Designing a minibinder against a YkgJ family cysteine cluster protein

The target is a YkgJ family cysteine cluster protein from Desulfovibrionaceae.

Target sequence: MKSSSPPPTCRRCGLCCRKGGPALHLEDLPLAVSGVVPHSALVTLRQGETVRDNVTGRLVTLHREMVRIRAFGASPVCPFFREPGDCLIHDHSPAECRALYCAAPQALMEMYQKDRATRRDLIPLASPQWELVQIHEERCPAGEAIRLCLAARNDPAAAADLAEMVRFDAAFRELCVEKAALTPDELELYFGRPLAEVIMPFERKRAMTNAMSD

Starting binder sequence: MREERRERIARRFRALLRGEPPSEREILILAVALAFLIDEGIMTEEDREAFFERWRRRGFGEEFLEPIRRL

Here is the predicted structure of the unmutated complex.
């Protein structure tokens, strides 16, 4: 791919970096392969999750999974950002960062939903790691967790199934670190966000039940 | 859920064992995966024994294999 691309438009102001890292696109795969963006810096947002669209600011339900450069802890700040406006990977910027032009964001708007990378693009299908991903998806599908959470208000069996799935998710992640030599920071690429986090927006009915809202 | 899907999973896992010789880290990952597949009823204790015998034949010692045998 030798097409001319526009010059980088980043003004190093840090505004977007402080709001979170970009989604990866297929053209960004060499950054992951080279280790410029290690697996530990990535998170998978799975099909069915409700997430905030970084461009529009609106909550959306994902119909396809995507991979983003993650945040650490409570801070939304991109892990490659350094105050007041430096980026540790600037010379190897992801496509969304290169398309960003604060005065005229049309290039980003036109590309950001196209050709997003998924776990299949980053984790070889014939790898042992992909086997763990498949086992986790079988037992811990994000969309099913949300469905169970919504059903649990009126269905004790759904509540029990959800509790077991959340328990399994936590135990599975713990075992993978303890016995399969995964680092804690890799878990979010492989298995997405912990189910407890995925369902948190939907849990207000459990809090009402505990307060005897019946 | 379907028997056909369960058979496909087992075939794929067994095919992983025939590929390039795995690293110690990869053997640990496969051992954990196998333990879950056995717990699901998708693979068997016979598969576990074949798994460890394969690595024993490749020269991995009991110091490495014993801790993961009981997952």
């Amino acid at each position: 791919m030798k097409s001319s691309s526009p010059p980088p438009t980043c003004r190093r102001c840090g505004l977007c970096c402080r709001k979170g890292g970009p989604a990866l696109h297929l053209e960004d795969l060499p950054l992951a392969v080279s280790g410029v963006v290690p697996h530990s810096a990535l998170v998978t947002l799975r099909q069915g999750e409700t997430v905030r669209d970084n461009v529009t600011g609106r909550l959306v339900t994902l119909h396809r999974e995507m991979v983003r450069i993650r945040a650490f802890g409570a801070s939304p700040v991109c892990p490659f950002f350094r105050e007041p406006g430096d980026c540790l990977i600037h010379d190897h910027s992801p496509a969304e960062c290169r398309a960003l032009y604060c005065a005229a964001p049309q290039a980003l708007m036109e590309m950001y939903q196209k050709d997003r990378a998924t776990r299949r693009d980053l984790i070889p299908l014939a790898s042992p790691q992909w086997e763990l991903v498949q086992i986790h998806e079988e037992r811990c599908p994000a969309g099913e967790a949300i469905r169970l959470c919504l059903a649990a208000r009126n269905d004790p069996a759904a509540a029990a199934d959800l509790a077991e799935m959340v328990r399994f998710d936590a135990a599975f992640r713990e075992l993978c670190v303890e016995k399969a030599a995964l680092t804690p920071d890799e878990l979010e690429l492989y298995f997405g966000r912990p189910l407890a986090e995925v369902i948190m927006p939907f849990e207000r009915k459990r809090a009402m039940t505990n307060a005897m809202s019946d | 859920m379907r028997e056909e899907r369960r058979e496909r999973i087992a075939r794929r896992f067994r095919a992983l064992l025939r590929g390039e010789p795995p690293s110690e880290r990869e053997i640990l990952i496969l051992a954990v995966a196998l333990a879950f597949l056995i717990d699901e009823g998708i693979m068997t204790e016979e598969d576990r024994e074949a798994f460890f015998e394969r690595w024993r034949r490749r020269g991995f010692g009991e110091e490495f294999l014993e801790p993961i045998r009981r997952l």

All structures and binding outcomes here are computed predictions, and none has been measured.

Round 1. Problem: Does mutating the binder's leucine 16 to isoleucine and glutamate 40 to proline make it a better predicted binder? Solution: No, a far worse one, so the starting design remains the reference. Leu16 in helix 1 rests against target Ala126 and Glu131, while Glu40 in helix 2 forms a salt bridge with target Arg139. The mutant cannot be placed reliably. Proline removes the charge and may distort the helix, though either mutation could be responsible.

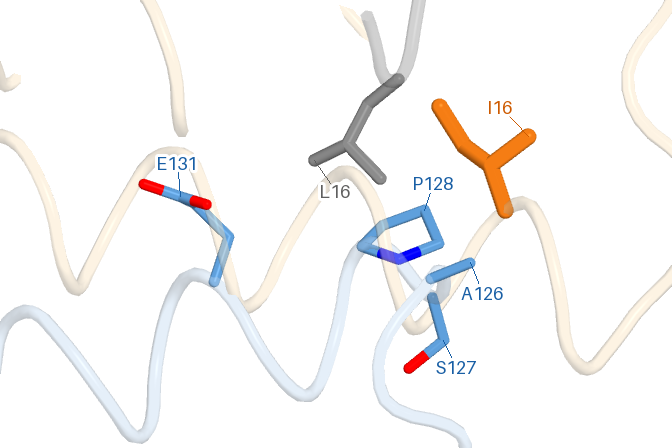
Leucine 16 (gray) to isoleucine (orange), overlaid on the reference pose, with target Ala126, Ser127, Pro128 and Glu131 in blue. Dashes in these pictures mark polar contacts in a single prediction; the text goes by what most predictions agree on, which may be fewer bonds.

Round 2. Problem: Does mutating arginine 5 to lysine and leucine 28 to arginine strengthen or weaken the modelled complex? Solution: It strengthens it greatly, and this design becomes the reference. In helix 1, Lys5 keeps the salt bridge to target Glu138. In helix 2, Leu28 only grazes the target, whereas Arg28 lies against its Lys179 and Ala180, perhaps through longer reach. Binder Pro67 gains a backbone hydrogen bond to target Lys179, while Arg25 and Glu40 lose their packing against target Ala181 and Arg139, respectively. Neither mutation can be credited alone.

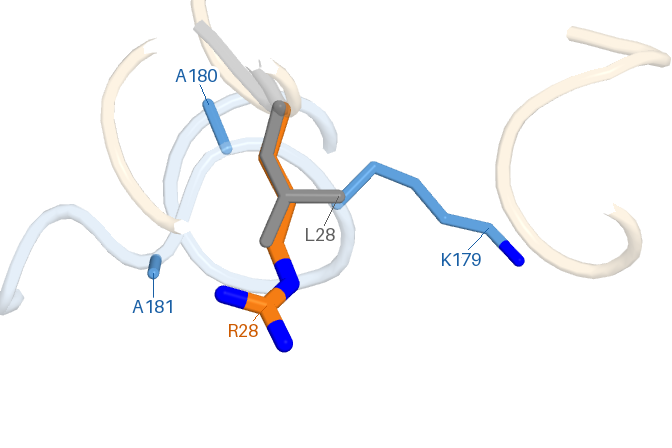
Leucine 28 to arginine, beside target Lys179, Ala180 and Ala181.

Round 3. Problem: Do isoleucine 9 to phenylalanine and isoleucine 29 to methionine leave predicted binding better or worse than the reference? Solution: Far worse. Ile9 in helix 1 just brushes target Glu131, while Ile29 in helix 2 nestles among target Pro128, Gln129, Leu132, Ala180 and Leu182. No dependable complex emerges, so contacts cannot show which replacement is at fault.

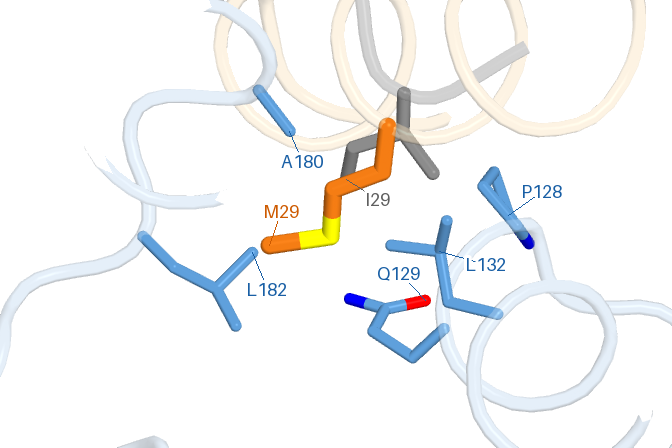
Isoleucine 29 to methionine, among target Pro128, Gln129, Leu132, Ala180 and Leu182.

Round 4. Problem: Are leucine 16 to arginine and glutamate 26 to isoleucine expected to make a better binder? Solution: No, a much worse one. In the reference, Leu16 touches target Ala126 and Ser127. Arg16 hydrogen-bonds to their backbones and forms a salt bridge with target Glu131. Ile26 in helix 2 keeps the glutamate's contact with target Pro128, and binder Glu40 and Leu71 gain packing. These added contacts do not explain the decline.

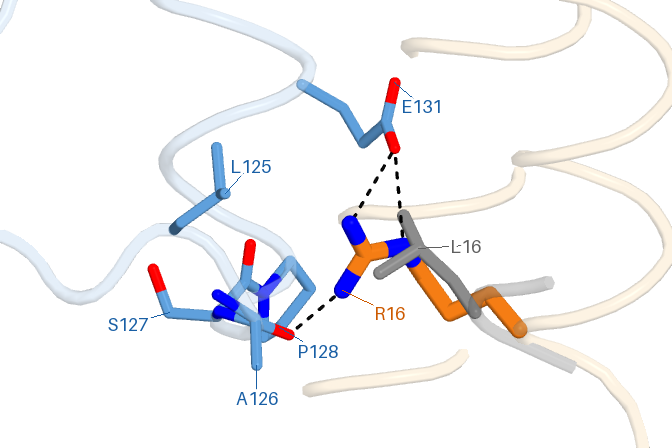
Leucine 16 to arginine, near target Ala126, Ser127 and Glu131.

Round 5. Problem: Do lysine 5 to methionine and leucine 30 to histidine strengthen or weaken the predicted complex? Solution: They weaken it sharply, leaving the binder's position uncertain. Methionine lacks the charge that pairs Lys5 with target Glu138, and histidine puts a polar ring where Leu30 in helix 2 meets the nonpolar Pro128 of the target. Either change could be costly.

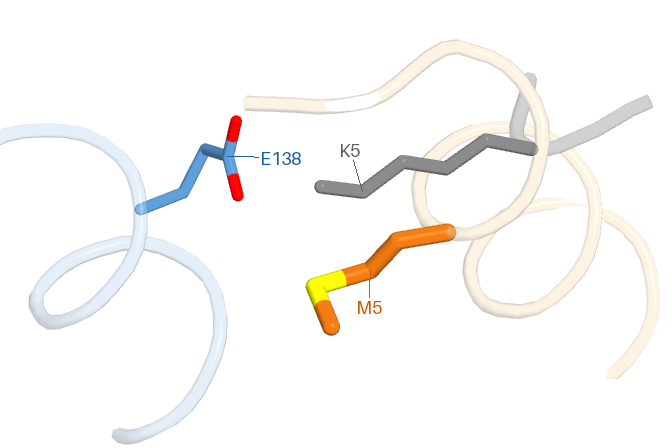
Lysine 5 to methionine, overlaid on the reference pose beside target Glu138.

Round 6. Problem: With arginine 28 to alanine and leucine 34 to isoleucine, is computed binding better or worse than the reference? Solution: Much worse, with no trustworthy arrangement of the chains. Alanine is probably too short to replace Arg28 against target Lys179 and Ala180. Leu34 has no consistent target contact, but a beta-branched isoleucine could suit helix 2 less well.

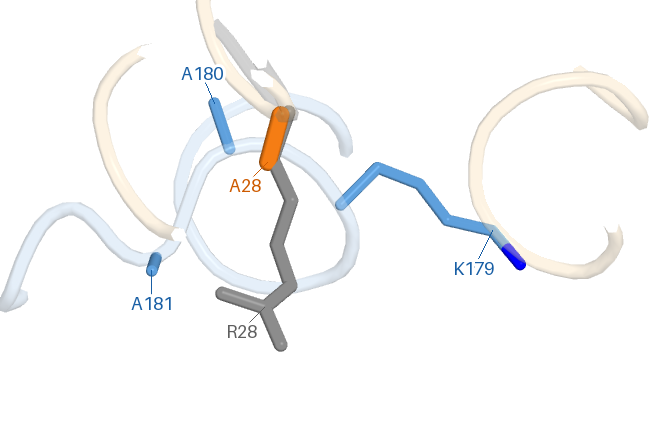
Arginine 28 to alanine, with target Lys179, Ala180 and Ala181.

Round 7. Problem: Do lysine 5 to asparagine and leucine 16 to asparagine make a better predicted binder? Solution: No, a far poorer one. Asn5 reaches target Glu138 with a hydrogen bond instead of a salt bridge. Asn16 trades packing against target Ala126 and Ser127 for a hydrogen bond to Glu131. Binder Arg12 gains a hydrogen bond to the backbone of target Leu125, but Pro67 loses its bond to target Lys179. The new polar contacts apparently do not repay what is lost.

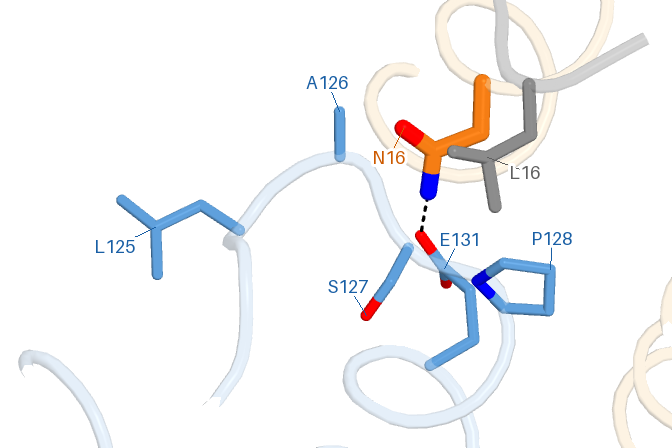
Leucine 16 to asparagine, near target Leu125, Ala126, Ser127 and Glu131.

Round 8. Problem: Do leucine 16 to tyrosine and arginine 25 to isoleucine strengthen or weaken the modelled complex? Solution: They weaken it severely, and no clear binding mode remains. Arg25 in helix 2 hydrogen-bonds to the backbone of target Ala181 and forms a salt bridge with Glu186, and isoleucine's side chain can do neither. Tyrosine may also be too bulky for Leu16's place beside target Ala126 and Ser127.

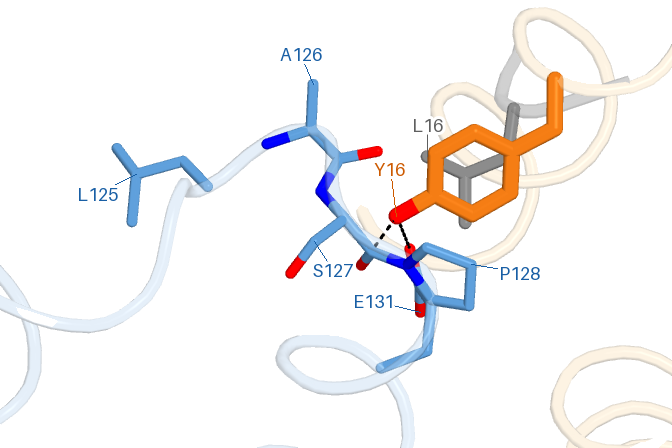
Leucine 16 to tyrosine, beside target Ala126, Ser127, Pro128 and Glu131.

Round 9. Problem: Do valine 32 to methionine and glutamate 40 to arginine leave expected binding better or worse than the reference? Solution: Far worse, and the binder finds no convincing position. Val32 in helix 2 fits against target Lys179 and Ala180, where methionine may be crowded. Arg40 replaces the acidic partner of target Arg139 with a like charge, plausibly turning attraction into repulsion.

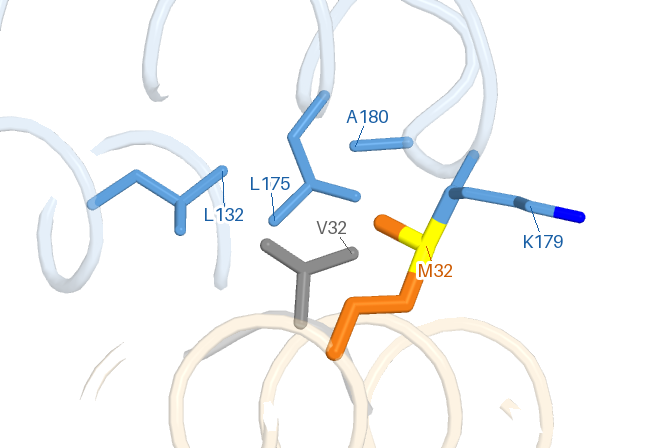
Valine 32 to methionine, among target Leu132, Leu175, Lys179 and Ala180.

Round 10. Problem: Are arginine 28 to asparagine and aspartate 39 to threonine predicted to improve the binder? Solution: No, they make it much worse, without a reliable fit to the target. The shorter asparagine may miss target Lys179 and Ala180, which Arg28 reaches. Asp39 in helix 2 makes no lasting target contact, so its part is unclear.

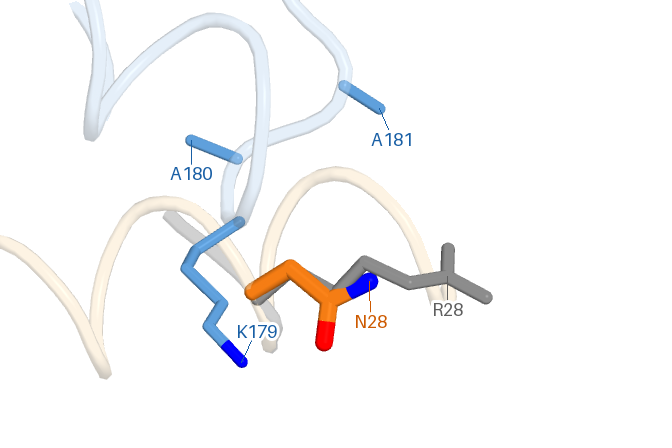
Arginine 28 to asparagine, next to target Lys179, Ala180 and Ala181.

Round 11. Problem: Do isoleucine 29 to methionine and arginine 54 to lysine strengthen or weaken the predicted complex? Solution: They strengthen it, and both join Lys5 and Arg28 in the new reference. Like isoleucine, Met29 contacts target Pro128, Gln129, Leu132, Ala180 and Leu182, but its flexible chain may fit this largely nonpolar patch better. Binder Arg25 also regains packing against target Ala181. Position 54 in helix 3 has no steady contact before or after, though it could contribute indirectly. The result suggests that Phe9 is the liability in round 3.

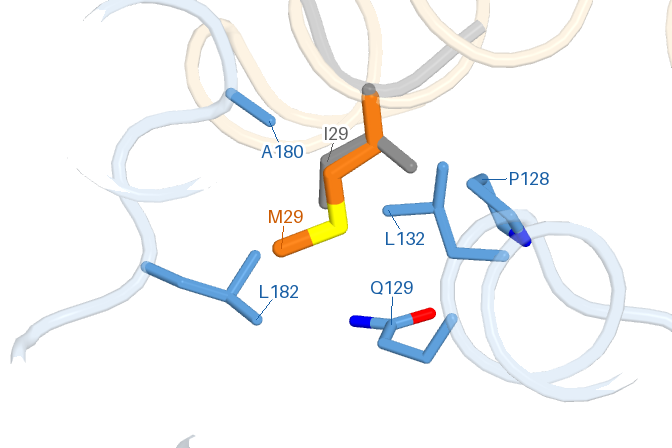
Isoleucine 29 to methionine, with target Pro128, Gln129, Leu132, Ala180 and Leu182.

Round 12. Problem: With leucine 16 to isoleucine and proline 67 to tyrosine, is modelled binding better or worse than the reference? Solution: Far worse, with no credible docking. Leu16 now lies against target Ser127, Pro128 and Glu131, a fit that different branching may spoil. Replacing Pro67 could shift the backbone of helix 4, which hydrogen-bonds to target Lys179.

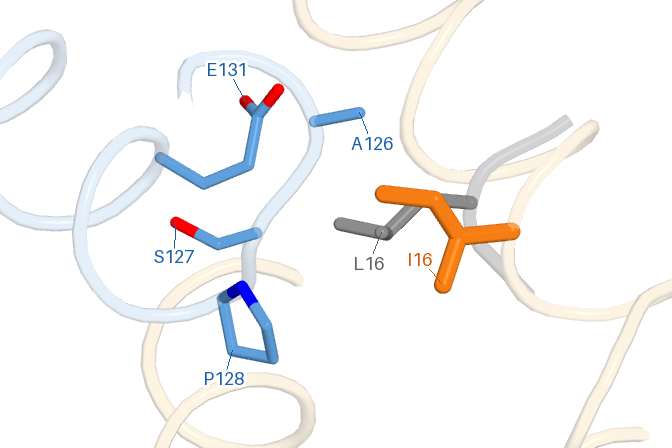
Leucine 16 to isoleucine, overlaid on the reference pose near target Ser127, Pro128 and Glu131.

Round 13. Problem: Do arginine 25 to tyrosine and glutamate 26 to proline make a better predicted binder? Solution: No, a far worse one, whose placement is unresolved. Tyrosine cannot keep Arg25's salt bridge with target Glu186. Glu26 touches target Pro128 and hydrogen-bonds to Gln129, whereas proline has no polar side chain and might also disturb helix 2.

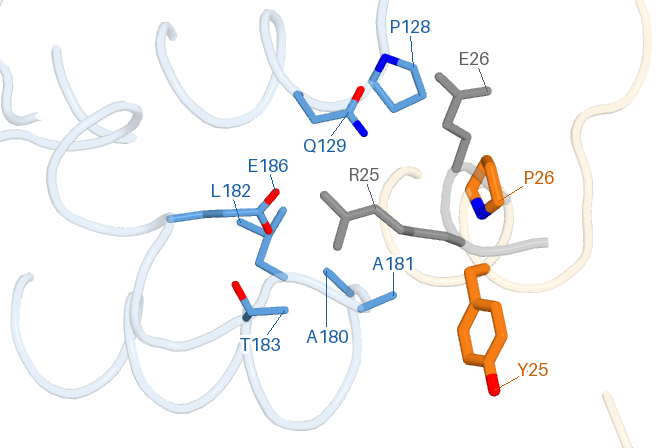
Arginine 25 to tyrosine and glutamate 26 to proline, near target Pro128, Gln129, Ala181 and Glu186.

Round 14. Problem: Do arginine 12 to glutamate and leucine 16 to lysine strengthen or weaken the computed complex? Solution: They weaken it greatly, and the new contacts cannot be read with confidence. Arg12 in helix 1 forms a salt bridge with target Glu131, which glutamate would probably repel. Lysine brings a charge to where Leu16 rests against target Ser127, Pro128 and Glu131.

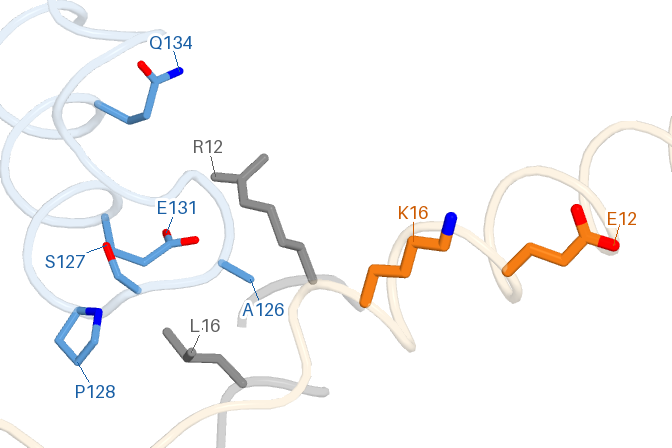
Arginine 12 to glutamate and leucine 16 to lysine, overlaid on the reference pose by target Ser127, Pro128, Glu131 and Gln134.

Round 15. Problem: Do arginine 12 to leucine and arginine 28 to glutamine leave predicted binding better or worse than the reference? Solution: Much worse, with no well-defined complex. Leucine cannot form Arg12's salt bridge to target Glu131, and glutamine may not reproduce Arg28's packing along target Lys179 and Ala180. The two effects cannot be separated.

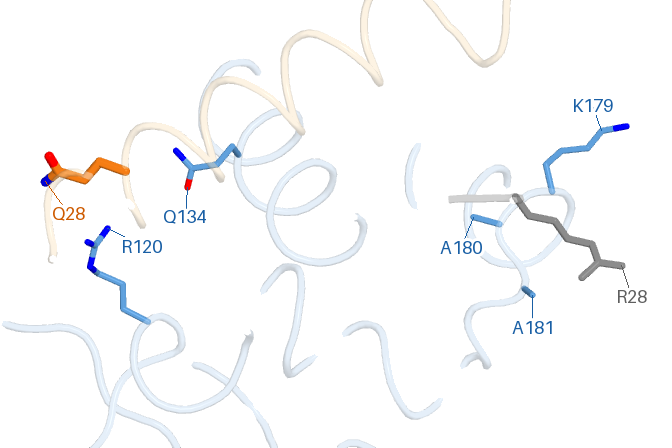
Arginine 28 to glutamine, overlaid on the reference pose with target Lys179, Ala180 and Ala181.

Round 16. Problem: Are arginine 28 to tryptophan and phenylalanine 36 to tyrosine expected to make a better binder? Solution: No, a far worse one that cannot be positioned reliably. Phe36 in helix 2 sits among target Ile135, Phe168, Phe172 and Leu175, a hydrophobic cluster where burying a hydroxyl is probably costly. Rigid tryptophan may also fit target Lys179 and Ala180 less well than flexible Arg28.

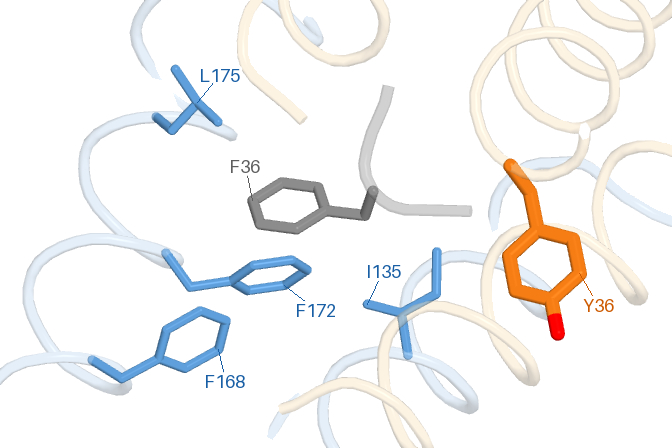
Phenylalanine 36 to tyrosine, overlaid on the reference pose among target Ile135, Phe168, Phe172 and Leu175.

The best design comes from round 11 and carries arginine 5 to lysine, leucine 28 to arginine, isoleucine 29 to methionine and arginine 54 to lysine. It is predicted to bind far better than the start, with a confidently modelled interface.

Final binder sequence: MREEKRERIARRFRALLRGEPPSEREIRMLAVALAFLIDEGIMTEEDREAFFEKWRRRGFGEEFLEPIRRL

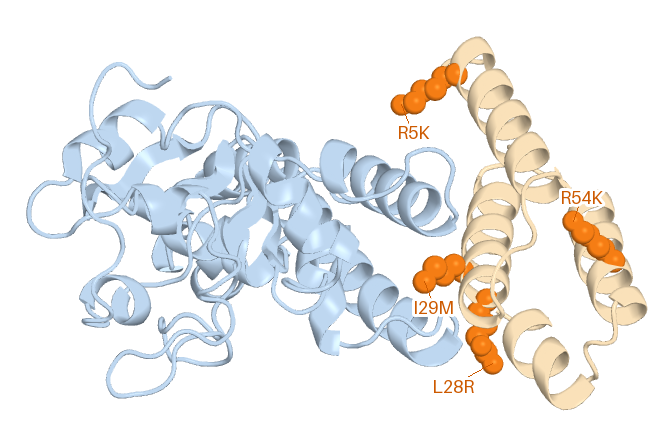
The whole final complex, with the target pale blue, the binder pale orange and the mutated side chains as orange spheres.

The predictions favor a nonpolar face on binder helix 2: Phe36 in the target's hydrophobic cluster, Met29 and Val32 near target Leu132 and Ala180, and Leu30 against target Pro128. They also favor leucine at binder position 16 and a long, flexible arginine at 28, lying along target Lys179 and Ala180. Around this core they favor complementary charges, with binder Lys5, Arg12 and Arg25 facing target Glu138, Glu131 and Glu186, respectively, and binder Glu40 facing target Arg139. Binder Pro67 adds a backbone hydrogen bond to target Lys179.

Because the mutations come in pairs, what to avoid is an inference. The predictions argue against removing or reversing those charges, putting proline in helix 2, adding polar groups to the nonpolar face, enlarging binder Ile9, and trading Leu16 for extra hydrogen bonds.